Design review of a minibinder against an AraC family ligand binding domain

The target is an AraC family ligand binding domain-containing protein from Bacteroidota.

Target sequence: MKKSVPHKIKSISELHQLFALPKPDHPLVSVIDFALLSYKHSDIWKHFTNDFYCITLKKGINGKFKYGQRDYDFDEGMMTLTKPDQVFSVTHTNDNPVTGFMLVFKPDLIRNYPLGKTIHNYGFFSYSIAEALHLSDKEDVIISGLLKQMQDELKNNIDHYSQDLIVSHLDLLLNYN

Starting binder sequence: SIRITAREMYDIMKRDVEELRAEGNPEYDEIVEEAEELLEELMSNMIMGGEGAIFSTMERIAELLERR

Predicted complex (target, then binder):
């Protein structure tokens, strides 16, 4: 049976509402702390797309899991990049969120920068082709620090210089992919 | 125990579902379709979901495949 047309989350403000977060500091980019979000109860989570890029850093997927005849042990951070219009089906639970960050940005943020053309050369995490960066503890600290700096800049600066700095941070972050 | 990443577990489960589909037994069509939907949810939860959603989705896939 063919699925219905997914709901498109068009704005970062709409995403913040779905995560029960305050209004975003910038219309084109947001750095979201996973520890602070909650998944609002909504049928949208069942079948949706985003009208923006999404970079996630999840620090602690920890636990034991039995599958088939084997016991597995998870202990690793993961960084992913997804493009706009990636289809999602998220199970919304608020029990024990992963720590880390989610950076979202609309294509307009990078349109007038070289990254606006080169971003298509990166590996995107998807159902058929997936690349995830496995991070050492040192890399996790560096990337988390970069994301925190971007979050602080967004709170303190709204001029054109701030966009140049944000895009430079994006370039550096994406070079880890 | 075996150290594993969430992506590697996804790839293992996806391969197992693909093998079940390749068997071509119509008795398993509903199980395969449900497992494929759960794999889509697992991928989504690895990107945008919490740790609980990741593990609960993996448990649902494992239970579904074990019951066949």
């Amino acid at each position: 049976m063919k699925k219905s047309v997914p709901h498109k989350i068009k704005s970062i403000s709409e995403l913040h509402q779905l995560f029960a977060l305050p209004k975003p500091d910038h219309p084109l980019v947001s750095v979201i702390d996973f520890a602070l979000l909650s998944y609002k109860h909504s049928d949208i989570w069942k079948h949706f797309t985003n009208d923006f890029y999404c970079i996630t850093l999840k620090k602690g997927i920890n636990g034991k899991f039995k599958y088939g005849q084997r016991d597995y042990d998870f202990d690793e951070g993961m960084m992913t990049l997804t493009k706009p219009d990636q289809v999602f089906s998220v199970t919304h639970t608020n029990d024990n969120p992963v720590t880390g960050f989610m950076l979202v940005f609309k294509p307009d943020l990078i349109r007038n920068y070289p990254l606006g053309k080169t971003i298509h050369n990166y590996g995107f995490f998807s159902y058929s082709i997936a690349e995830a960066l496995h991070l050492s503890d040192k890399e996790d600290v560096i990337i988390s620090g970069l994301l925190k700096q971007m979050q602080d800049e967004l709170k303190n600066n709204i001029d054109h210089y701030s966009q140049d700095l944000i895009v430079s941070h994006l370039d550096l972050l994406l070079n880890y992919n | 125990s075996i150290r594993i990443t969430a992506r590697e577990m996804y790839d293992i489960m996806k391969r197992d579902v693909e093998e079940l589909r390749a068997e071509g037994n119509p008795e398993y069509d509903e199980i395969v379709e449900e497992a494929e939907e759960l794999l889509e949810e697992l991928m989504s939860n690895m990107i945008m979901g919490g740790e609980g959603a990741i593990f609960s989705t993996m448990e649902r896939i494992a239970e579904l495949l074990e019951r066949r």

However plausible they look, the structures and binding effects described here are computed predictions, not measurements.

The first candidate has tyrosine in place of Phe55, in the binder's third helix, and predicted binding is essentially unchanged. The phenylalanine lies against target Asn62, Gly63 and Phe74. The tyrosine instead meets target Ile61 and Phe65 and forms a hydrogen bond to the backbone of Lys64, while binder Glu59 loses contact with target Phe65. The gains and losses appear to cancel, and the starting design remains the incumbent.

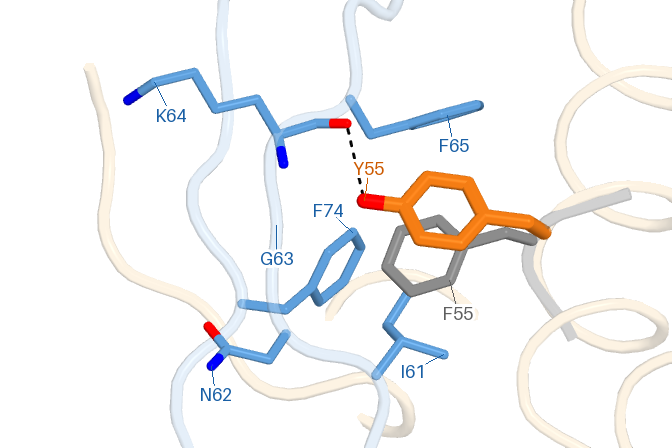
Tyrosine (orange) in place of binder Phe55 (gray), with target Ile61, Gly63, Lys64, Phe65 and Phe74 among the residues in blue. Only one of the repeated predictions is pictured each time, with dashes for its possible hydrogen bonds; the description keeps to bonds found in a majority of the models.

Serine in place of Gly52, early in the third helix, performs about as well as the incumbent in silico. The glycine only grazes target Asn96, whereas the serine makes a hydrogen bond to target Asp95. That bond may do little more than replace those both groups would make with water. The edit is not kept.

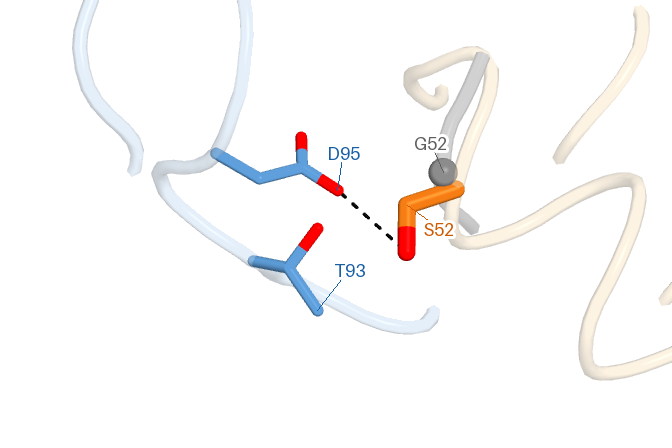
Serine in place of binder Gly52, with target Thr93 and Asp95.

Phenylalanine in place of Ala6, at the start of the first helix, is predicted to improve binding. The alanine hardly reaches target Phe74, but the aromatic ring settles against target Ile61, Phe74 and Met78, and binder Glu51 also comes into contact with target Ile61. Covering this hydrophobic patch seems to outweigh the losses elsewhere: the salt bridge from binder Arg3 to target Asp75, and the contacts of binder Arg7 and Glu40 with target Ala130 and Tyr127, respectively. This candidate becomes the incumbent.

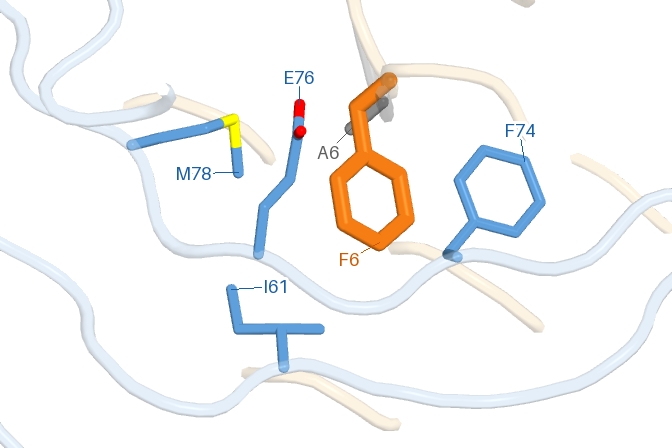
Phenylalanine in place of binder Ala6, with target Ile61, Phe74, Glu76 and Met78.

With aspartate in place of Glu33, in the second helix, predicted binding stays about the same. The glutamate only brushes target Met1, and the shorter aspartate has no lasting contact, so there is probably little at stake here. A new hydrogen bond from binder Arg7 to the backbone of target Ala130 brings no evident benefit, and Glu33 stays.

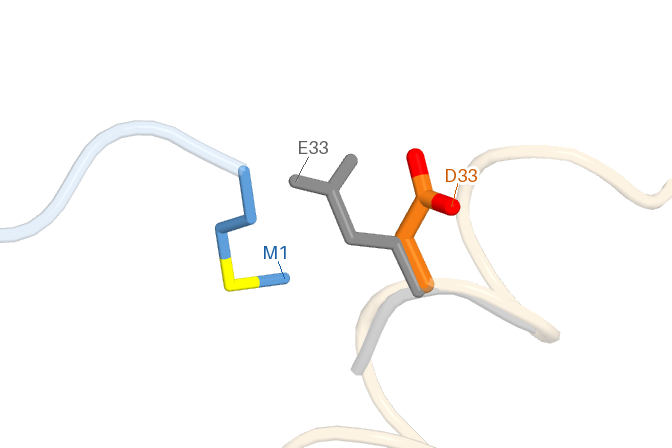
Aspartate in place of binder Glu33, with target Met1.

A candidate with lysine in place of Ser1, at the binder's N-terminus, is expected to be a weaker binder. The serine rests against target Asp71 and hydrogen bonds to target Asp73. Lysine might seem a natural partner for these acidic residues, but although it touches Asp73, it loses the hydrogen bond and brings its positive charge close to target Lys64. Repulsion and the lost bond are the likely costs, and the incumbent keeps its serine.

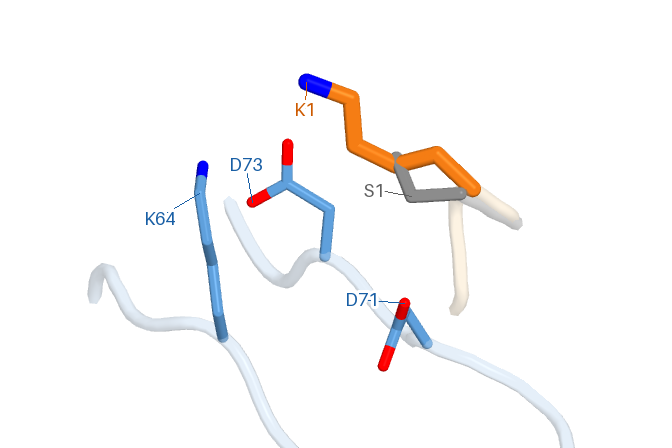
Lysine in place of binder Ser1, with target Lys64, Asp71 and Asp73.

Proline in place of Ala53, in the third helix, makes no appreciable difference to predicted binding. The proline keeps the alanine's contact with target Thr91 and extends to Thr93, while binder Met43 parts from target Ile129. Proline is often tolerated in a helix's first turn, where its missing amide hydrogen is not needed, which may explain why it does no apparent harm. The edit is set aside.

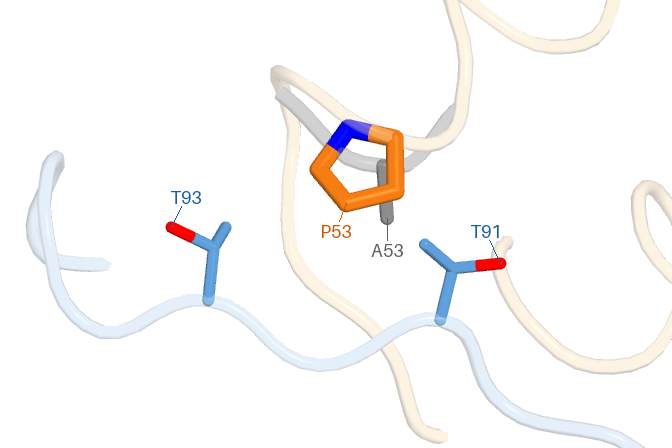
Proline in place of binder Ala53, with target Thr91 and Thr93.

The next candidate carries lysine in place of Arg7, in the first helix, and is level with the incumbent in silico. The arginine skims target Ile129 and Glu131, and the lysine leans on target Ala130. The charge is preserved and the contacts remain modest, which fits a position that contributes little. Arg7 is retained.

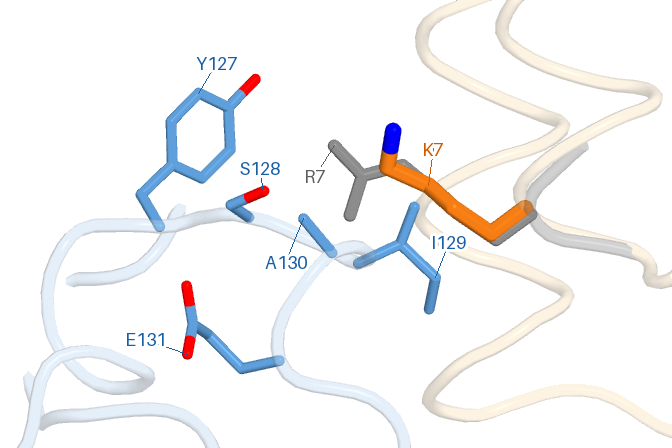
Lysine in place of binder Arg7, with the target stretch from Tyr127 to Glu131.

Tyrosine in place of Phe55, now tried in a binder that carries Phe6, outperforms the incumbent in silico. The ring gives up target Asn62 but stays against Gly63 and Phe74, and the tyrosine adds hydrogen bonds to the target backbone at Ile61 and Gly63. The salt bridge between binder Arg3 and target Asp75 also returns.

In the starting design, the same edit loses contact with target Phe74 and offers no predicted gain. The backgrounds differ only at binder position 6, so the benefit depends on Phe6. Since that residue also touches target Ile61 and Phe74, it plausibly helps seat the tyrosine where the hydroxyl can find backbone partners without sacrificing ring packing. The candidate with Phe6 and Tyr55 becomes the incumbent.

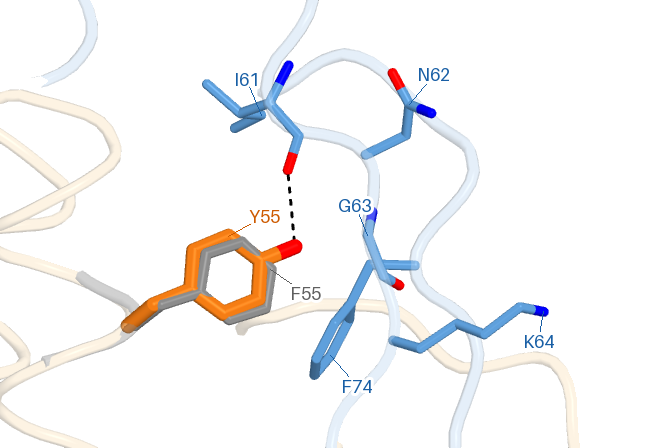
Tyrosine in place of binder Phe55, with target Ile61, Asn62, Gly63, Lys64 and Phe74.

Leucine in place of Gly49, in the loop joining the second and third helices, is predicted to impair binding severely. The backbone hydrogen bond to target Lys58 survives, but neighboring interactions suffer. Binder Asn45 loses its hydrogen bond to the backbone of target Thr91, binder Ala53 leaves that same threonine, and binder Tyr55 loses its bond to target Ile61. The turn probably needs glycine's small size or unusual backbone freedom to position the helices on either side. Gly49 stays.

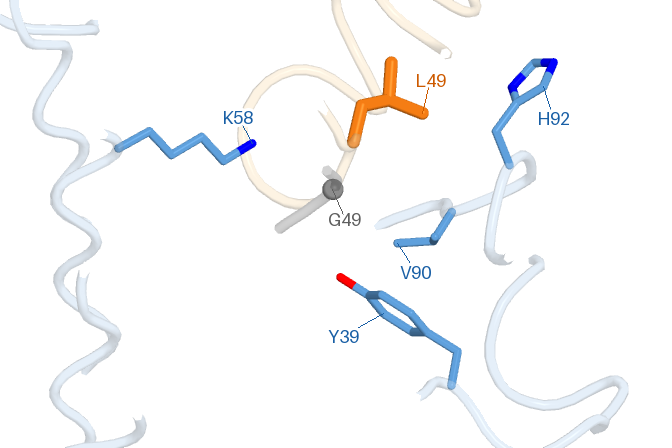
Leucine in place of binder Gly49, with target Tyr39, Lys58, Val90 and His92.

Predicted binding is unchanged with alanine in place of Ser56, in the third helix. Neither side chain engages the target consistently, so the hydroxyl appears dispensable. Binder Arg7 picks up a contact with target Ile129 to no noticeable effect, and the incumbent stands.

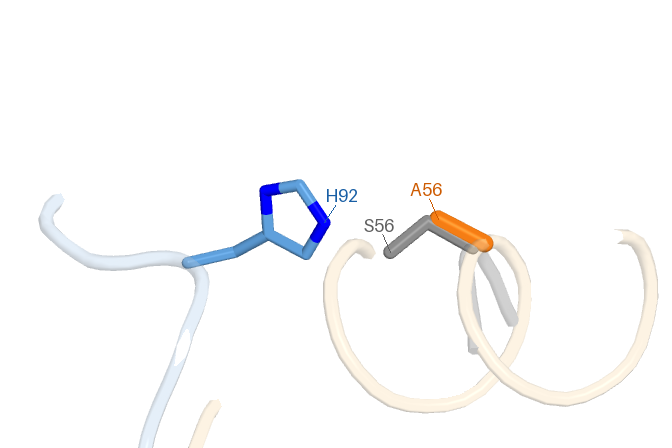
Alanine in place of binder Ser56, with target His92.

With methionine in place of Ile12, in the first helix, the candidate underperforms in silico. The isoleucine sits against the ring of target Tyr67, whereas the longer, more flexible methionine goes to target Arg70. Farther away, binder Tyr55 gains contact with target Phe65 but loses its hydrogen bond to Ile61, and binder Ile47 and Ala53 separate from target Thr80 and Thr91, respectively. This suggests that a compact fit against Tyr67 helps hold the wider interface in register. The edit is dropped.

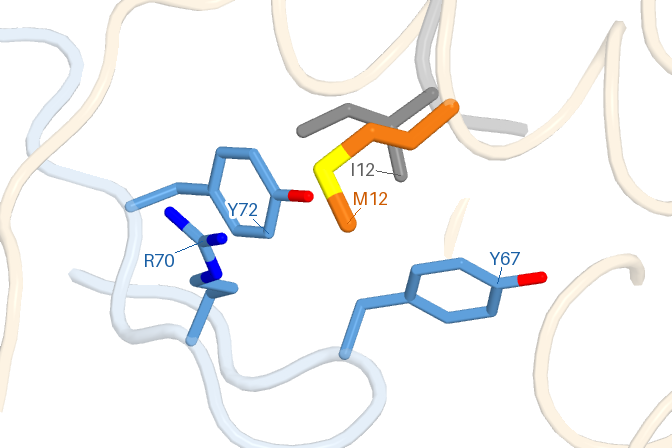
Methionine in place of binder Ile12, with target Tyr67, Arg70 and Tyr72.

Phenylalanine in place of Met9, also in the first helix, is expected to bind about as well as the incumbent. Both side chains nestle among target Phe65, Tyr67, Tyr72 and Phe74. Binder Met13 loses target Phe65 as binder Ala62 gains it, and binder Arg7 reaches target Ala132. Methionine apparently fills this aromatic cluster well enough already, and it is retained.

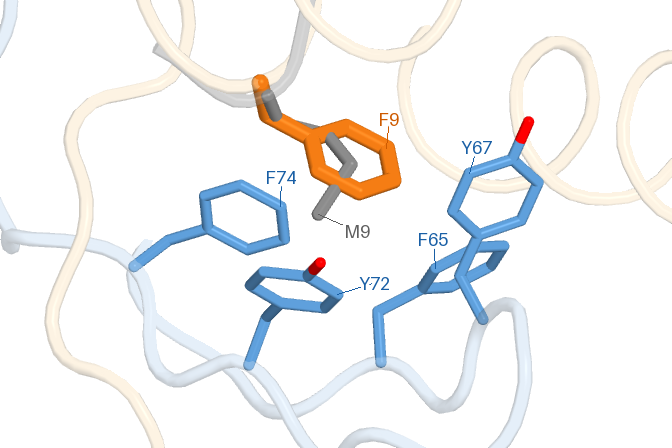
Phenylalanine in place of binder Met9, with target Phe65, Tyr67, Tyr72 and Phe74.

One helical turn along, serine in place of Met13 reduces predicted binding. The methionine spans target Phe65 and Tyr67, while the short, polar serine scarcely reaches Tyr67. Lost hydrophobic cover on these rings is the probable cause, and a new contact between binder Thr5 and target His134 does not make up for it. Met13 stays.

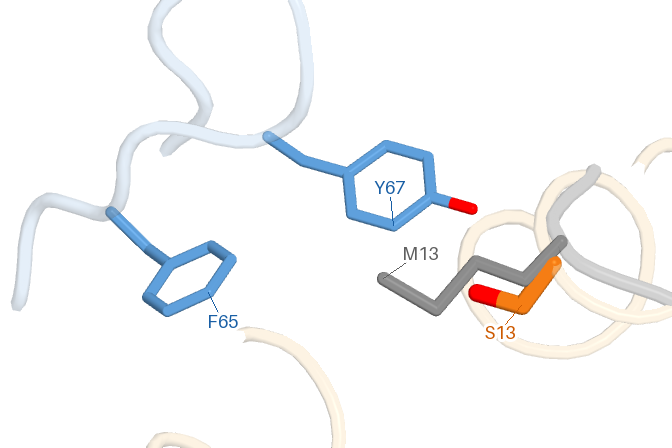
Serine in place of binder Met13, with target Phe65 and Tyr67.

The candidate with lysine in place of Met48, at the end of the second helix, is expected to be a much weaker binder. The methionine occupies a hydrophobic pocket formed by target Phe48, Phe88, Val90 and Met102, and its backbone hydrogen bonds to target Tyr39. With lysine, the binder shifts on the target and the new side chain makes only glancing contact with target Thr80 and Ala132. Binder Ser44 loses its hold on target Phe88 and Ser89, while binder Phe6 and Ile47 form backbone hydrogen bonds to target Glu76 and Ala132, respectively. Lysine resembles methionine in shape, so the cost of burying a charge is the likeliest explanation. The edit is rejected.

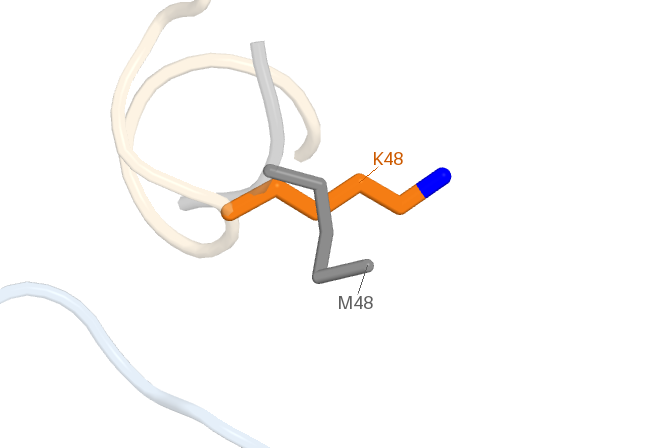
Lysine in place of binder Met48, with the old binder laid onto the new pose and no target residue near enough to be drawn.

Glutamine in place of Glu40, in the second helix, leaves predicted binding where it is. Although Glu40 forms a salt bridge with target Lys3 in the starting design, it has no persistent partner in the incumbent, and neither does the glutamine. Its charge seems to matter little, and the edit is not carried forward.

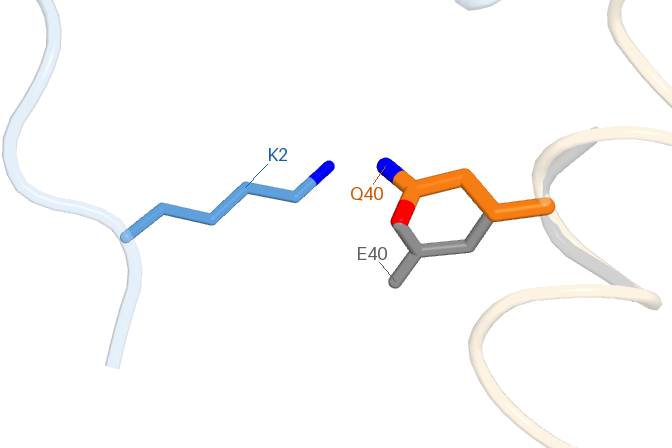
Glutamine in place of binder Glu40, with target Lys2.

Tyrosine in place of Glu59, in the third helix, roughly matches the incumbent in silico. Either side chain lies against target Phe65, and the aromatic ring finds no additional partner. Binder Thr5 and Arg7 gain contacts with target His134 and Ala132, respectively, without a discernible benefit. Glu59 is kept.

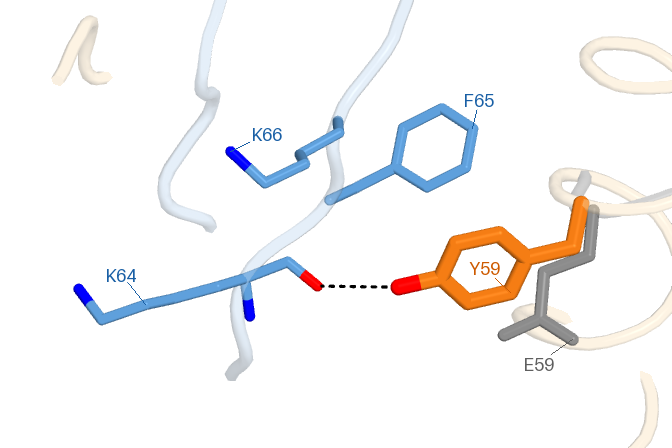
Tyrosine in place of binder Glu59, with target Lys64, Phe65 and Lys66.

The best design overall has phenylalanine in place of Ala6 and tyrosine in place of Phe55. It is expected to be a far stronger binder than the starting design, and its interface is modelled with confidence.

Final binder sequence: SIRITFREMYDIMKRDVEELRAEGNPEYDEIVEEAEELLEELMSNMIMGGEGAIYSTMERIAELLERR

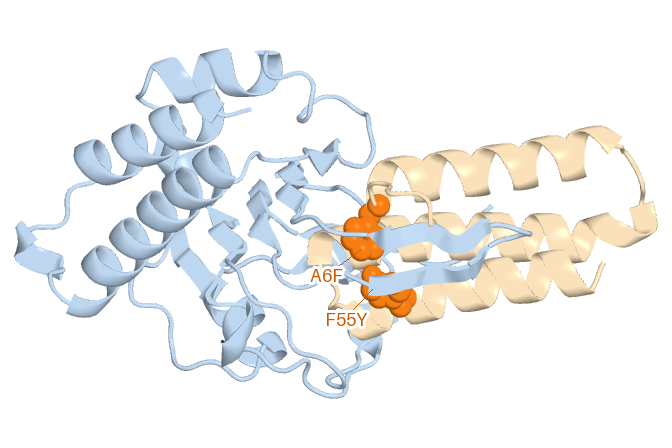
The whole final complex, with the target in pale blue, the binder in pale orange, and binder Phe6 and Tyr55 as orange spheres.

The predictions favor a binder that covers two hydrophobic regions of this target. One is the pocket of target Phe48, Phe88, Val90 and Met102, which takes a nonpolar side chain such as binder Met48, with binder Ile47 alongside. The other is the largely aromatic surface of target Ile61, Phe65, Tyr67, Tyr72, Phe74 and Met78. There the favored binder has a large hydrophobic ring at position 6, methionine or phenylalanine at 9, isoleucine at 12 and a long nonpolar side chain at 13. Once Phe6 is present, tyrosine is preferred at binder position 55, where it combines ring packing with hydrogen bonds to the target backbone.

Polar contacts frame these regions in the model. The backbone of binder Ile2 and Ile4 pairs with the target strand at Asp71 and Asp73, binder Asp16 bonds to target Tyr67, and the binder segment from Ser44 to Gly49 bonds to target Tyr39, Lys58, Ser89 and Thr91. The predictions favor keeping glycine at binder position 49 and avoiding a charge at 48, a positive side chain at 1, methionine at 12 and a small polar residue at 13. The edits tried at binder positions 7, 33, 40, 52, 53, 56 and 59 are tolerated but offer no predicted gain.